A nanobody against a DUF2288 domain-containing protein

The binder covers a helical stretch near the N-terminus of a DUF2288 domain-containing protein from Pseudomonadota, along with neighbouring strands. Every structure and outcome here is a computer prediction, with no laboratory measurement behind it.

The target: MTNPKEILRAKVNLETAQMQWREMQRYFASGAAIFVAPELDLVETAYQMSEDNAPLISQWMAAGQFGKVTDEQAQVWWDADAVLWAVVVSPWVLVQPAGDDN

The starting nanobody: QVQLQESGGGLVEAGGSLRLSCLGSGLISSFRSVGWFRQAPGKEREFVASIMTRSGSTNYADSVKGRFTISRDNAKNTVYLQMSSLKPEDTAVYYCAGLTYGLELVWGQGTQVTVSS

Predicted structure:
């Protein structure tokens, strides 16, 4: 018997990867790149977004923990040739800064 | 559809090492990503590690970072999980899983890893 929540989390984990910011410009240009603050769990965030949990998403947005990548942040990441954790939650891509010990 | 088969499980002392293998019945590159999950008795199946088949990008659960390494050998059509510094809490059935480009999950049958103190 397969738990639907476990299946979704497994898919999110298998879709999560480090990617270079410079390779994600089509998502940024279309407004589909979403910042996820380092203190949030990227997999849990992607899961809740795929479940359409609007109240929780609104809380994160109000706290500045979730939202469209700004032009300023995009430029910083571009100049640094940044590598980010990324996961696609169609049509969005969620991106989170990668740590040194990954 | 490509099927996955795990091997390499067994009994190992704490602090020891073990390498798990995940072999595909067809090309592993037909999956978008391949990874390892584990399930201890009475617990939910949890993510361990994954590798993107085209880019080679890897991802690890916090509990195994620095101790486990996932890798792929194209010539042998196999994904490996090298486990080091094993702890009793690593005891579980380990499953290989593949995510297809159609976003379907394919699971292996599992292999038991037991870490004794």

Numbering runs sequentially along each chain, not by an antibody scheme. At the start, binder F37, L99, L105 and W107 cover the target's helical I7, A10, K11 and L14, while CDR2 reaches its strand residues A17, Q18 and W85. Each trial edits the binder and is compared with the running best.

Is the predicted effect of T58I with N59K on affinity positive, negative or null? Positive. In CDR2, position 58 only grazes target W85 either way. N59 rests against W85, whereas the longer K59 also lies along target T16 and hydrogen-bonds to target N13. Lysine's reach probably helps, though the edits are not tested separately. Both are carried forward.

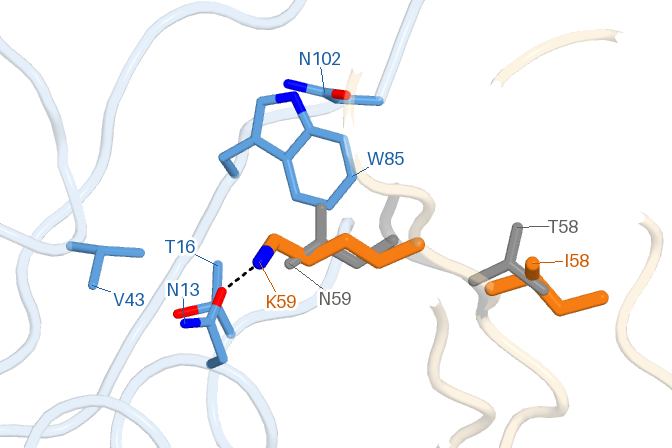
N59K and T58I near target N13, T16 and W85, with old side chains gray, new ones orange and target residues blue. Here and below, any dashes link polar atoms that lie close in one sampled model; a bond that most other predictions lack is treated as absent in the text.

Is the variant with R32K, S33W and L105I predicted to bind less or more avidly than the running best? Far less avidly, with no reliable bound structure. Beforehand, CDR1's R32 skims target E15, S33 hydrogen-bonds to the backbone of target L14, and CDR3's L105 leans on target K11. Tryptophan may be too large for the serine's place, but any of the edits could contribute.

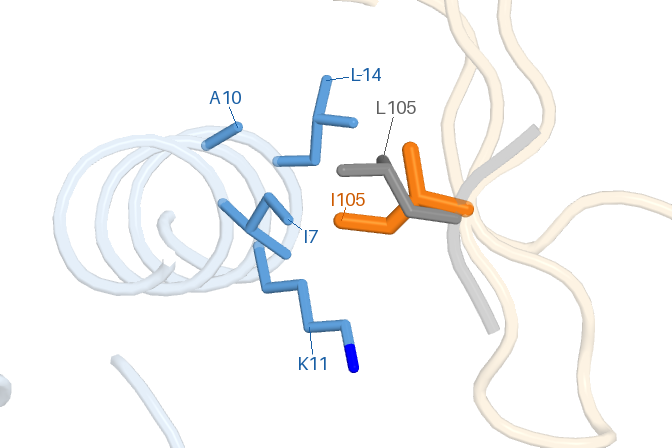
L105I overlaid on the earlier pose, with target I7, A10, K11 and L14.

True or false: the L103D variant is expected to outperform the running best. True, and the edit stays. This CDR3 residue keeps its backbone hydrogen bond to target K11 and adds a salt bridge to it. Binder R32 also pairs with target E15, while binder K65 leaves target D101. The new charge pairs apparently outweigh having the aspartate near the negative E15.

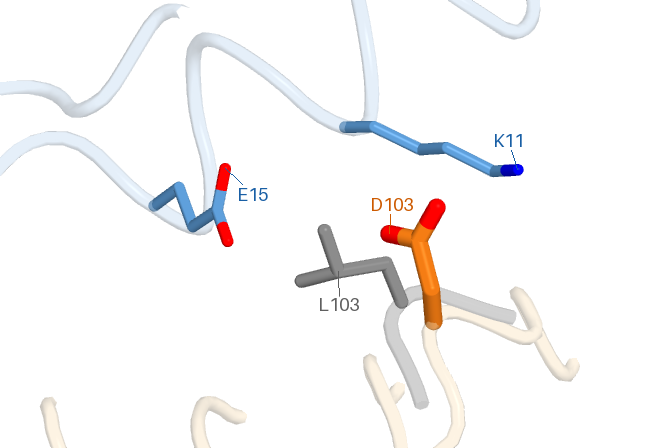
L103D with target K11 and E15.

Does M52Y weaken the modelled interaction? No, it is essentially unaffected. In CDR2, either side chain lies against target E15 and A17. Tyrosine adds a hydrogen bond to the E15 backbone without evident benefit, so methionine remains.

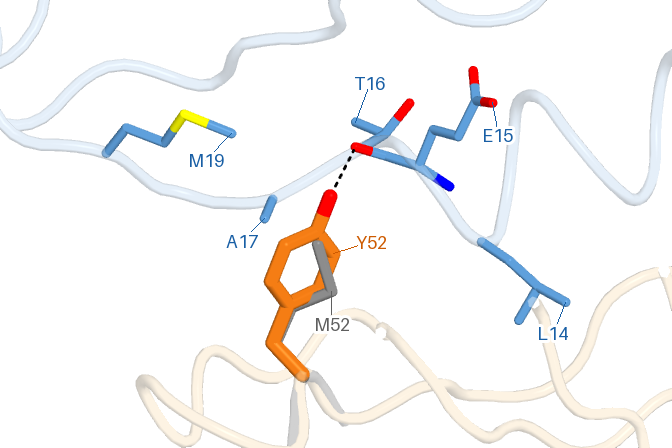
M52Y with target E15, A17 and M19.

Should we expect I28L to enhance affinity, reduce it or be neutral? Neutral. Neither side chain at this CDR1 position makes lasting contact with the target, which probably explains the tie. I28 stays.

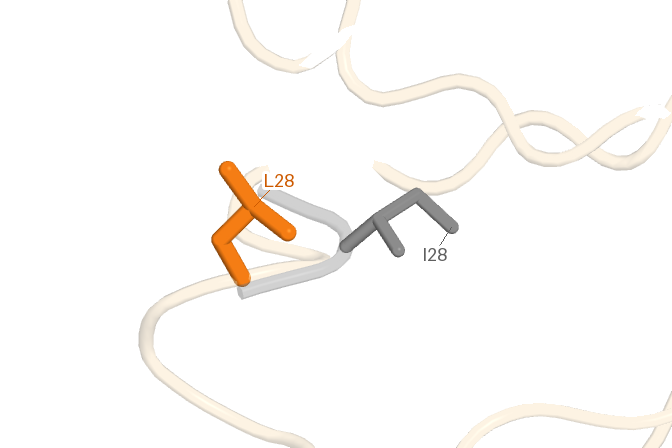
I28L, with no target residue close enough to draw.

What is the predicted effect of M52L with A97F on affinity? Strongly negative, and the binder cannot be placed with confidence. M52 had covered target E15 and A17, and A97 in CDR3 sat at the edge of target L14. A phenyl ring might crowd that spot, although the branched leucine could also be responsible.

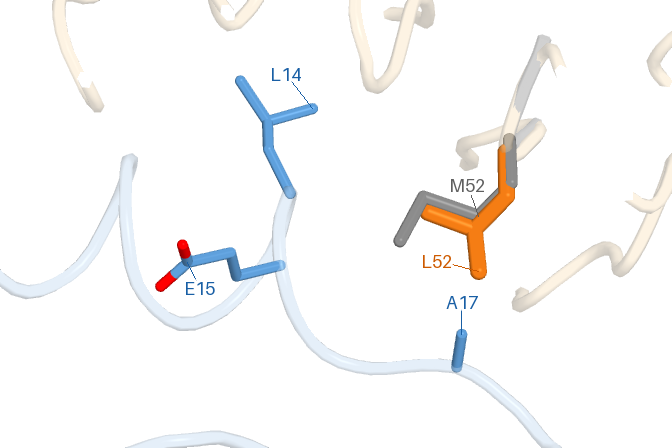
M52L overlaid on the earlier pose, with target L14, E15 and A17.

With S50A and K59L, should the binder hold on less or more avidly? Much less avidly, the prediction says. CDR2's position 50 stays marginal to target N13 and L14. L59 still touches target T16 and W85 but cannot hydrogen-bond to N13, and binder L105 gains contact with target I7. Losing polar groups near N13 may be the cost, though neither edit is isolated.

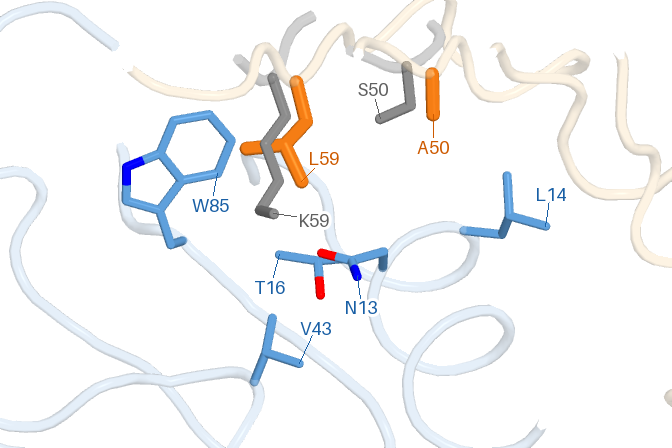
K59L and S50A with target N13, L14, T16 and W85.

True or false: M52H with K59N would beat the running best in predicted binding. False, the two would tie. N59 gives up target N13 and T16, while H52 keeps methionine's contacts and hydrogen-bonds to the backbone of target L14 and E15. Binder S57 and L105 also gain packing. Gains may offset losses, so the lysine's bond to N13 seems dispensable in this setting. Neither edit is kept.

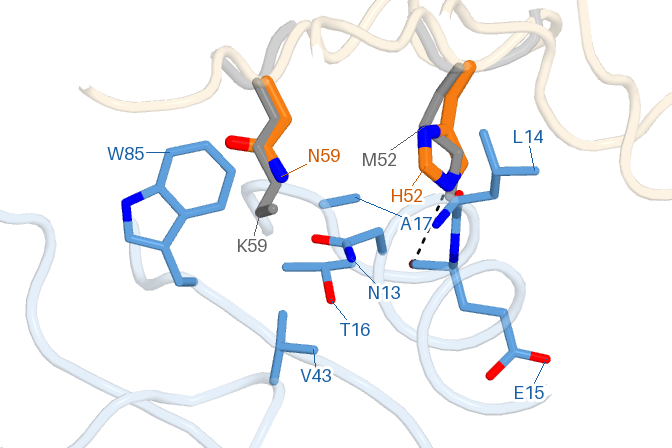
M52H and K59N with target N13, L14, E15, A17 and W85.

Do R32Q and S50W weaken the computed interaction? Yes, severely, leaving no trustworthy complex. Glutamine lacks the charge that paired R32 with target E15, and tryptophan puts great bulk where serine just brushed target N13 and L14. Either could explain the result.

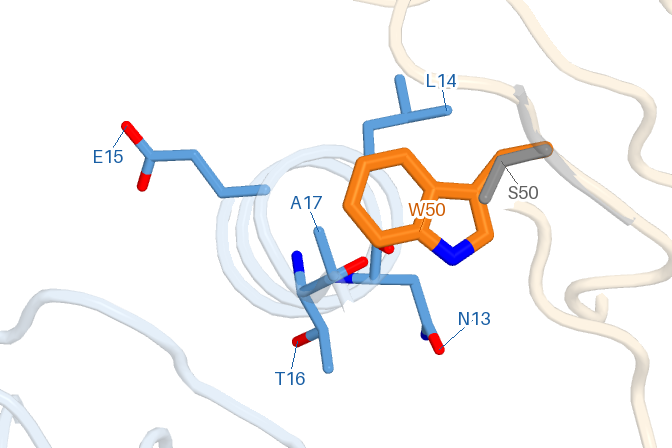
S50W overlaid on the earlier pose, with target N13, L14 and E15.

Is the combination of G35S, S57F and K59N predicted to be enhancing, reducing or neutral for affinity? Sharply reducing, with no dependable binding mode. G35 in CDR1 had bordered target L14, and S57 in CDR2 had hydrogen-bonded to the backbone of target Q18. Since K59N was tolerated alongside M52H, suspicion falls more on enlarging these small residues.

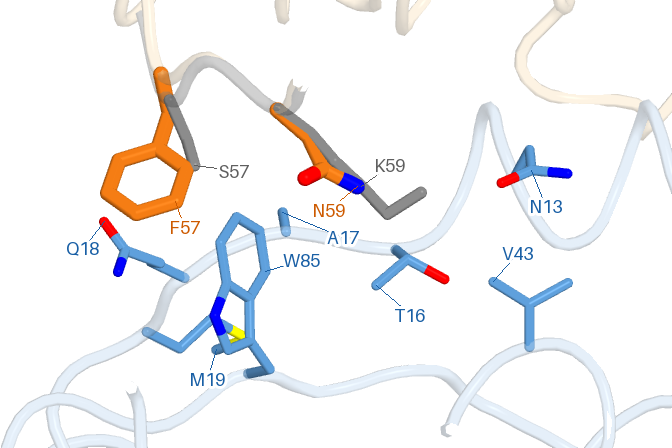
K59N and S57F overlaid on the earlier pose, with target N13, Q18 and W85.

Do R32H, S57H and L105E have a positive, negative or null effect on predicted affinity? A very negative one, and no convincing complex emerges. Mostly uncharged histidine is a poor partner for target E15, a ring replaces the serine beside target Q18, and a charge replaces the leucine against target K11. Their shares of the loss cannot be separated.

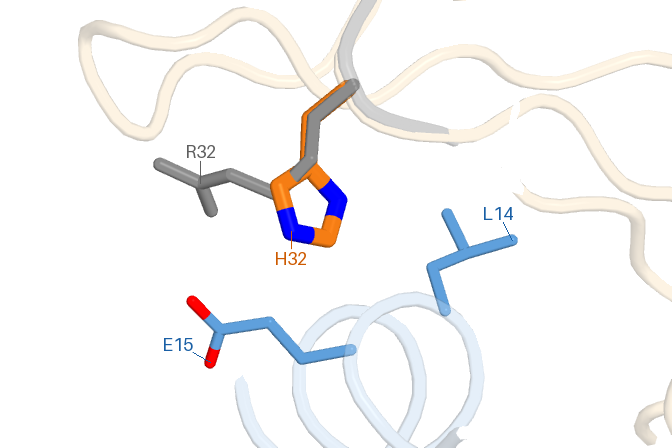
R32H overlaid on the earlier pose, with target L14 and E15.

Would R32F, V34T and S57Y make predicted binding less or more avid? Far less avid. F32 still touches target E15 but forms no salt bridge, and CDR1's position 34 stays peripheral to target L14. Y57 retains the bond to target Q18 and adds packing there and on A17, while binder K59 shifts its hydrogen bonding to the backbone of target N13 and T16. The lost charge pair may matter, and the added packing does not rescue the variant.

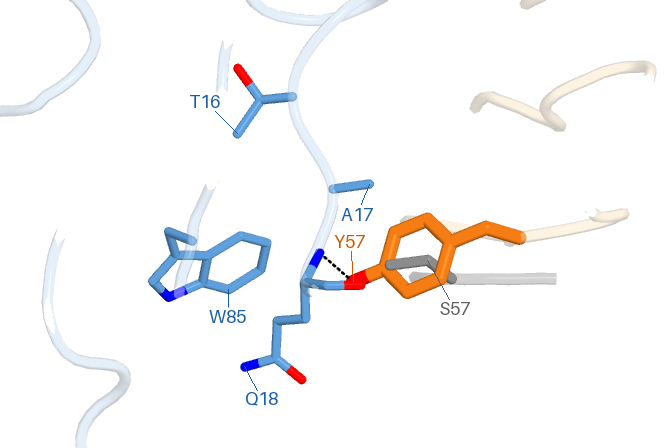
S57Y with target T16, A17, Q18 and W85.

True or false: the R32G, S33N and L99I variant should outperform the running best. False, it is predicted to fall far short. N33 preserves serine's contacts with target L14, and I99 in CDR3 still covers target K11, L14 and E15. G32, however, loses E15 altogether, making that edit the likeliest cause, though it is not tested alone.

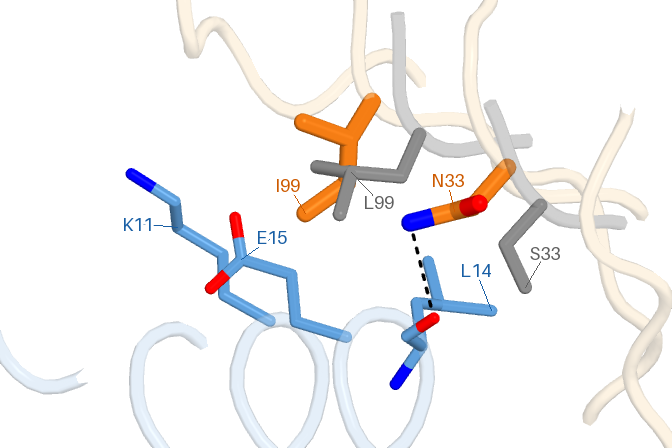
L99I and S33N with target K11, L14 and E15.

Do R32K, M52Y and R54S weaken the modelled interaction? No, it tightens, and all three are carried forward. K32 preserves the salt bridge to target E15, and Y52 extends the packing on target E15 and A17 to M19. Position 54 in CDR2 has no stable target contact before or after. Because M52Y alone was neutral, the gain seems to need at least one of its companions.

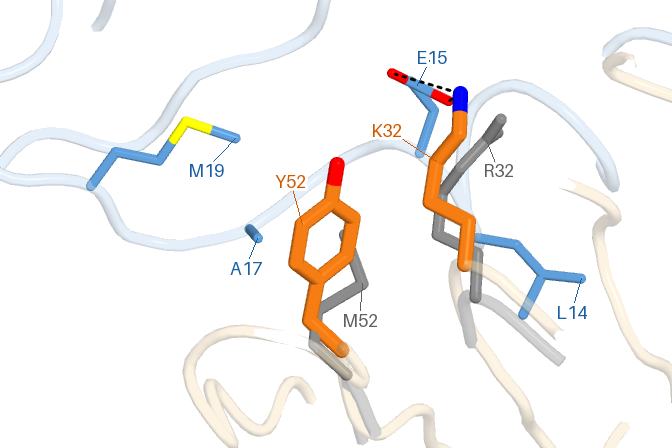
M52Y and R32K with target L14, E15, A17 and M19.

How should we classify S57G with A97H for predicted affinity? Strongly reducing, with the binder's placement left uncertain. Glycine removes the serine side chain beside target Q18 and may loosen CDR2, while histidine adds bulk near target L14. Both larger residues tried at 97 accompany a large loss, though never as lone edits.

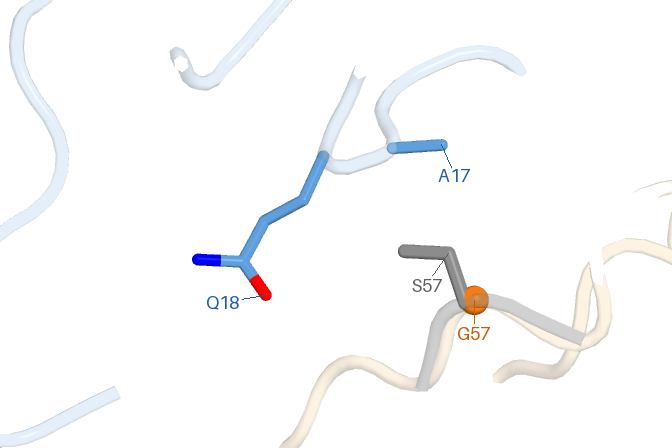
S57G overlaid on the earlier pose, with target A17 and Q18.

Is the computed effect of G35R, Y52F and D103I on affinity positive, negative or null? Heavily negative, and no credible pose is found. Arginine may not fit where glycine adjoins target L14. The other edits strip the hydroxyl from the ring against target M19 and the negative charge from beside target K11, so the cause remains open.

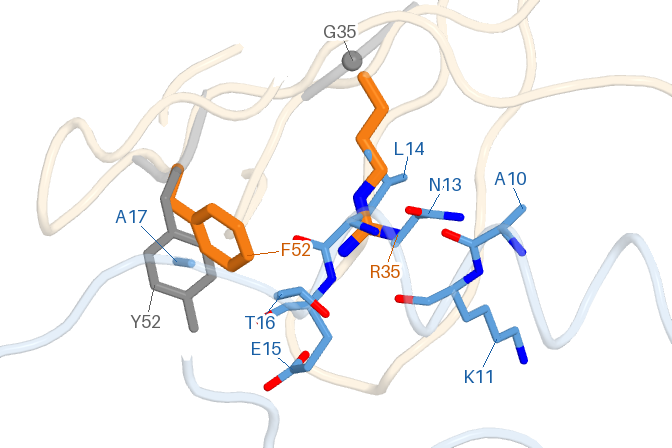
Y52F and G35R overlaid on the earlier pose, with target N13, L14, E15 and A17.

Is the S57N variant expected to bind less or more avidly than the running best? Much less avidly. Asparagine keeps the hydrogen bond to the backbone of target Q18, but binder Y52 loses target M19. A slightly larger residue may disturb how CDR2 sits, although the contacts hardly explain so large a drop.

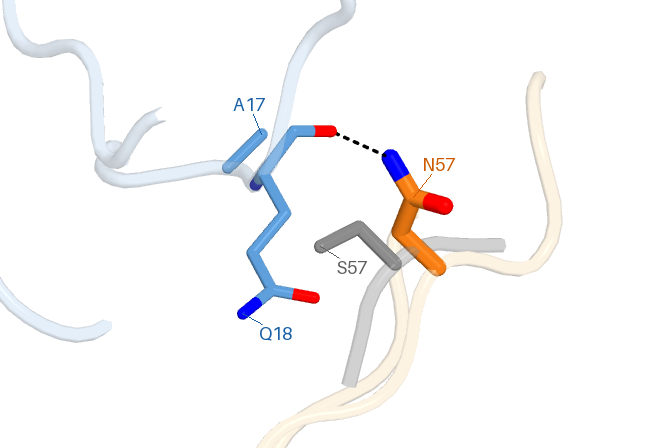
S57N with target A17 and Q18.

True or false: S33P with D103N would improve predicted binding. False, it would do far worse. Proline still touches target L14 but, lacking both a hydroxyl and a backbone NH, loses the hydrogen bond. N103 keeps its backbone bond to target K11 and sheds the charge that faced both K11 and E15. Binder Y52 and E44 also lose their packing on target M19 and E6, respectively. Either edit could be behind the decline.

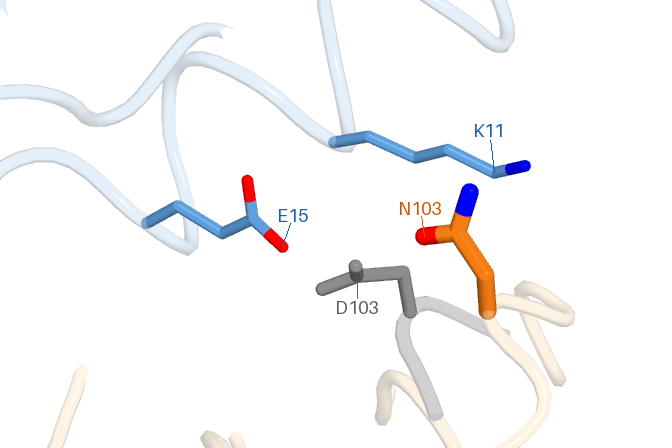
D103N with target K11 and E15.

The overall best design carries R32K, M52Y, R54S, T58I, N59K and L103D. It is predicted to bind far better than the start, with moderate confidence in the interface.

Its sequence: QVQLQESGGGLVEAGGSLRLSCLGSGLISSFKSVGWFRQAPGKEREFVASIYTSSGSIKYADSVKGRFTISRDNAKNTVYLQMSSLKPEDTAVYYCAGLTYGDELVWGQGTQVTVSS

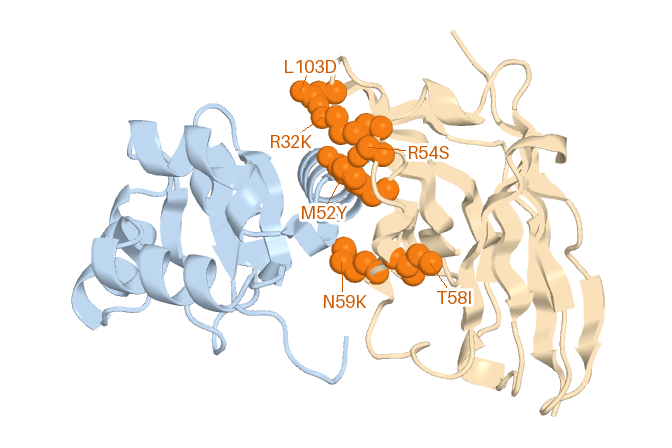
The final complex, target pale blue and binder pale orange, with side chains that differ from the start as orange spheres.

What does this target want from a binder? The predictions favor hydrophobic cover for its helix, supplied by binder F37, F47, L99, L105 and W107, with charged partners alongside. Lysine or arginine at binder 32 pairs with target E15. Aspartate at 103 suits the neighbourhood of target K11, although its salt bridge is absent from the final model, where the backbone bond persists.

They also favor serines at binder 33 and 57, bonding to the backbone of target L14 and Q18, and lysine at 59, reaching target N13, T16 and W85. Position 52 accepts methionine, tyrosine or histidine over target E15 and A17, with tyrosine touching M19 in the best design.

The predictions argue against replacing S57, where even asparagine alone is costly. Less certainly, because these edits came in groups, they discourage removing the positive charge at 32, placing proline or tryptophan at 33, and enlarging the small residues at 35, 50 and 97 that border target L14.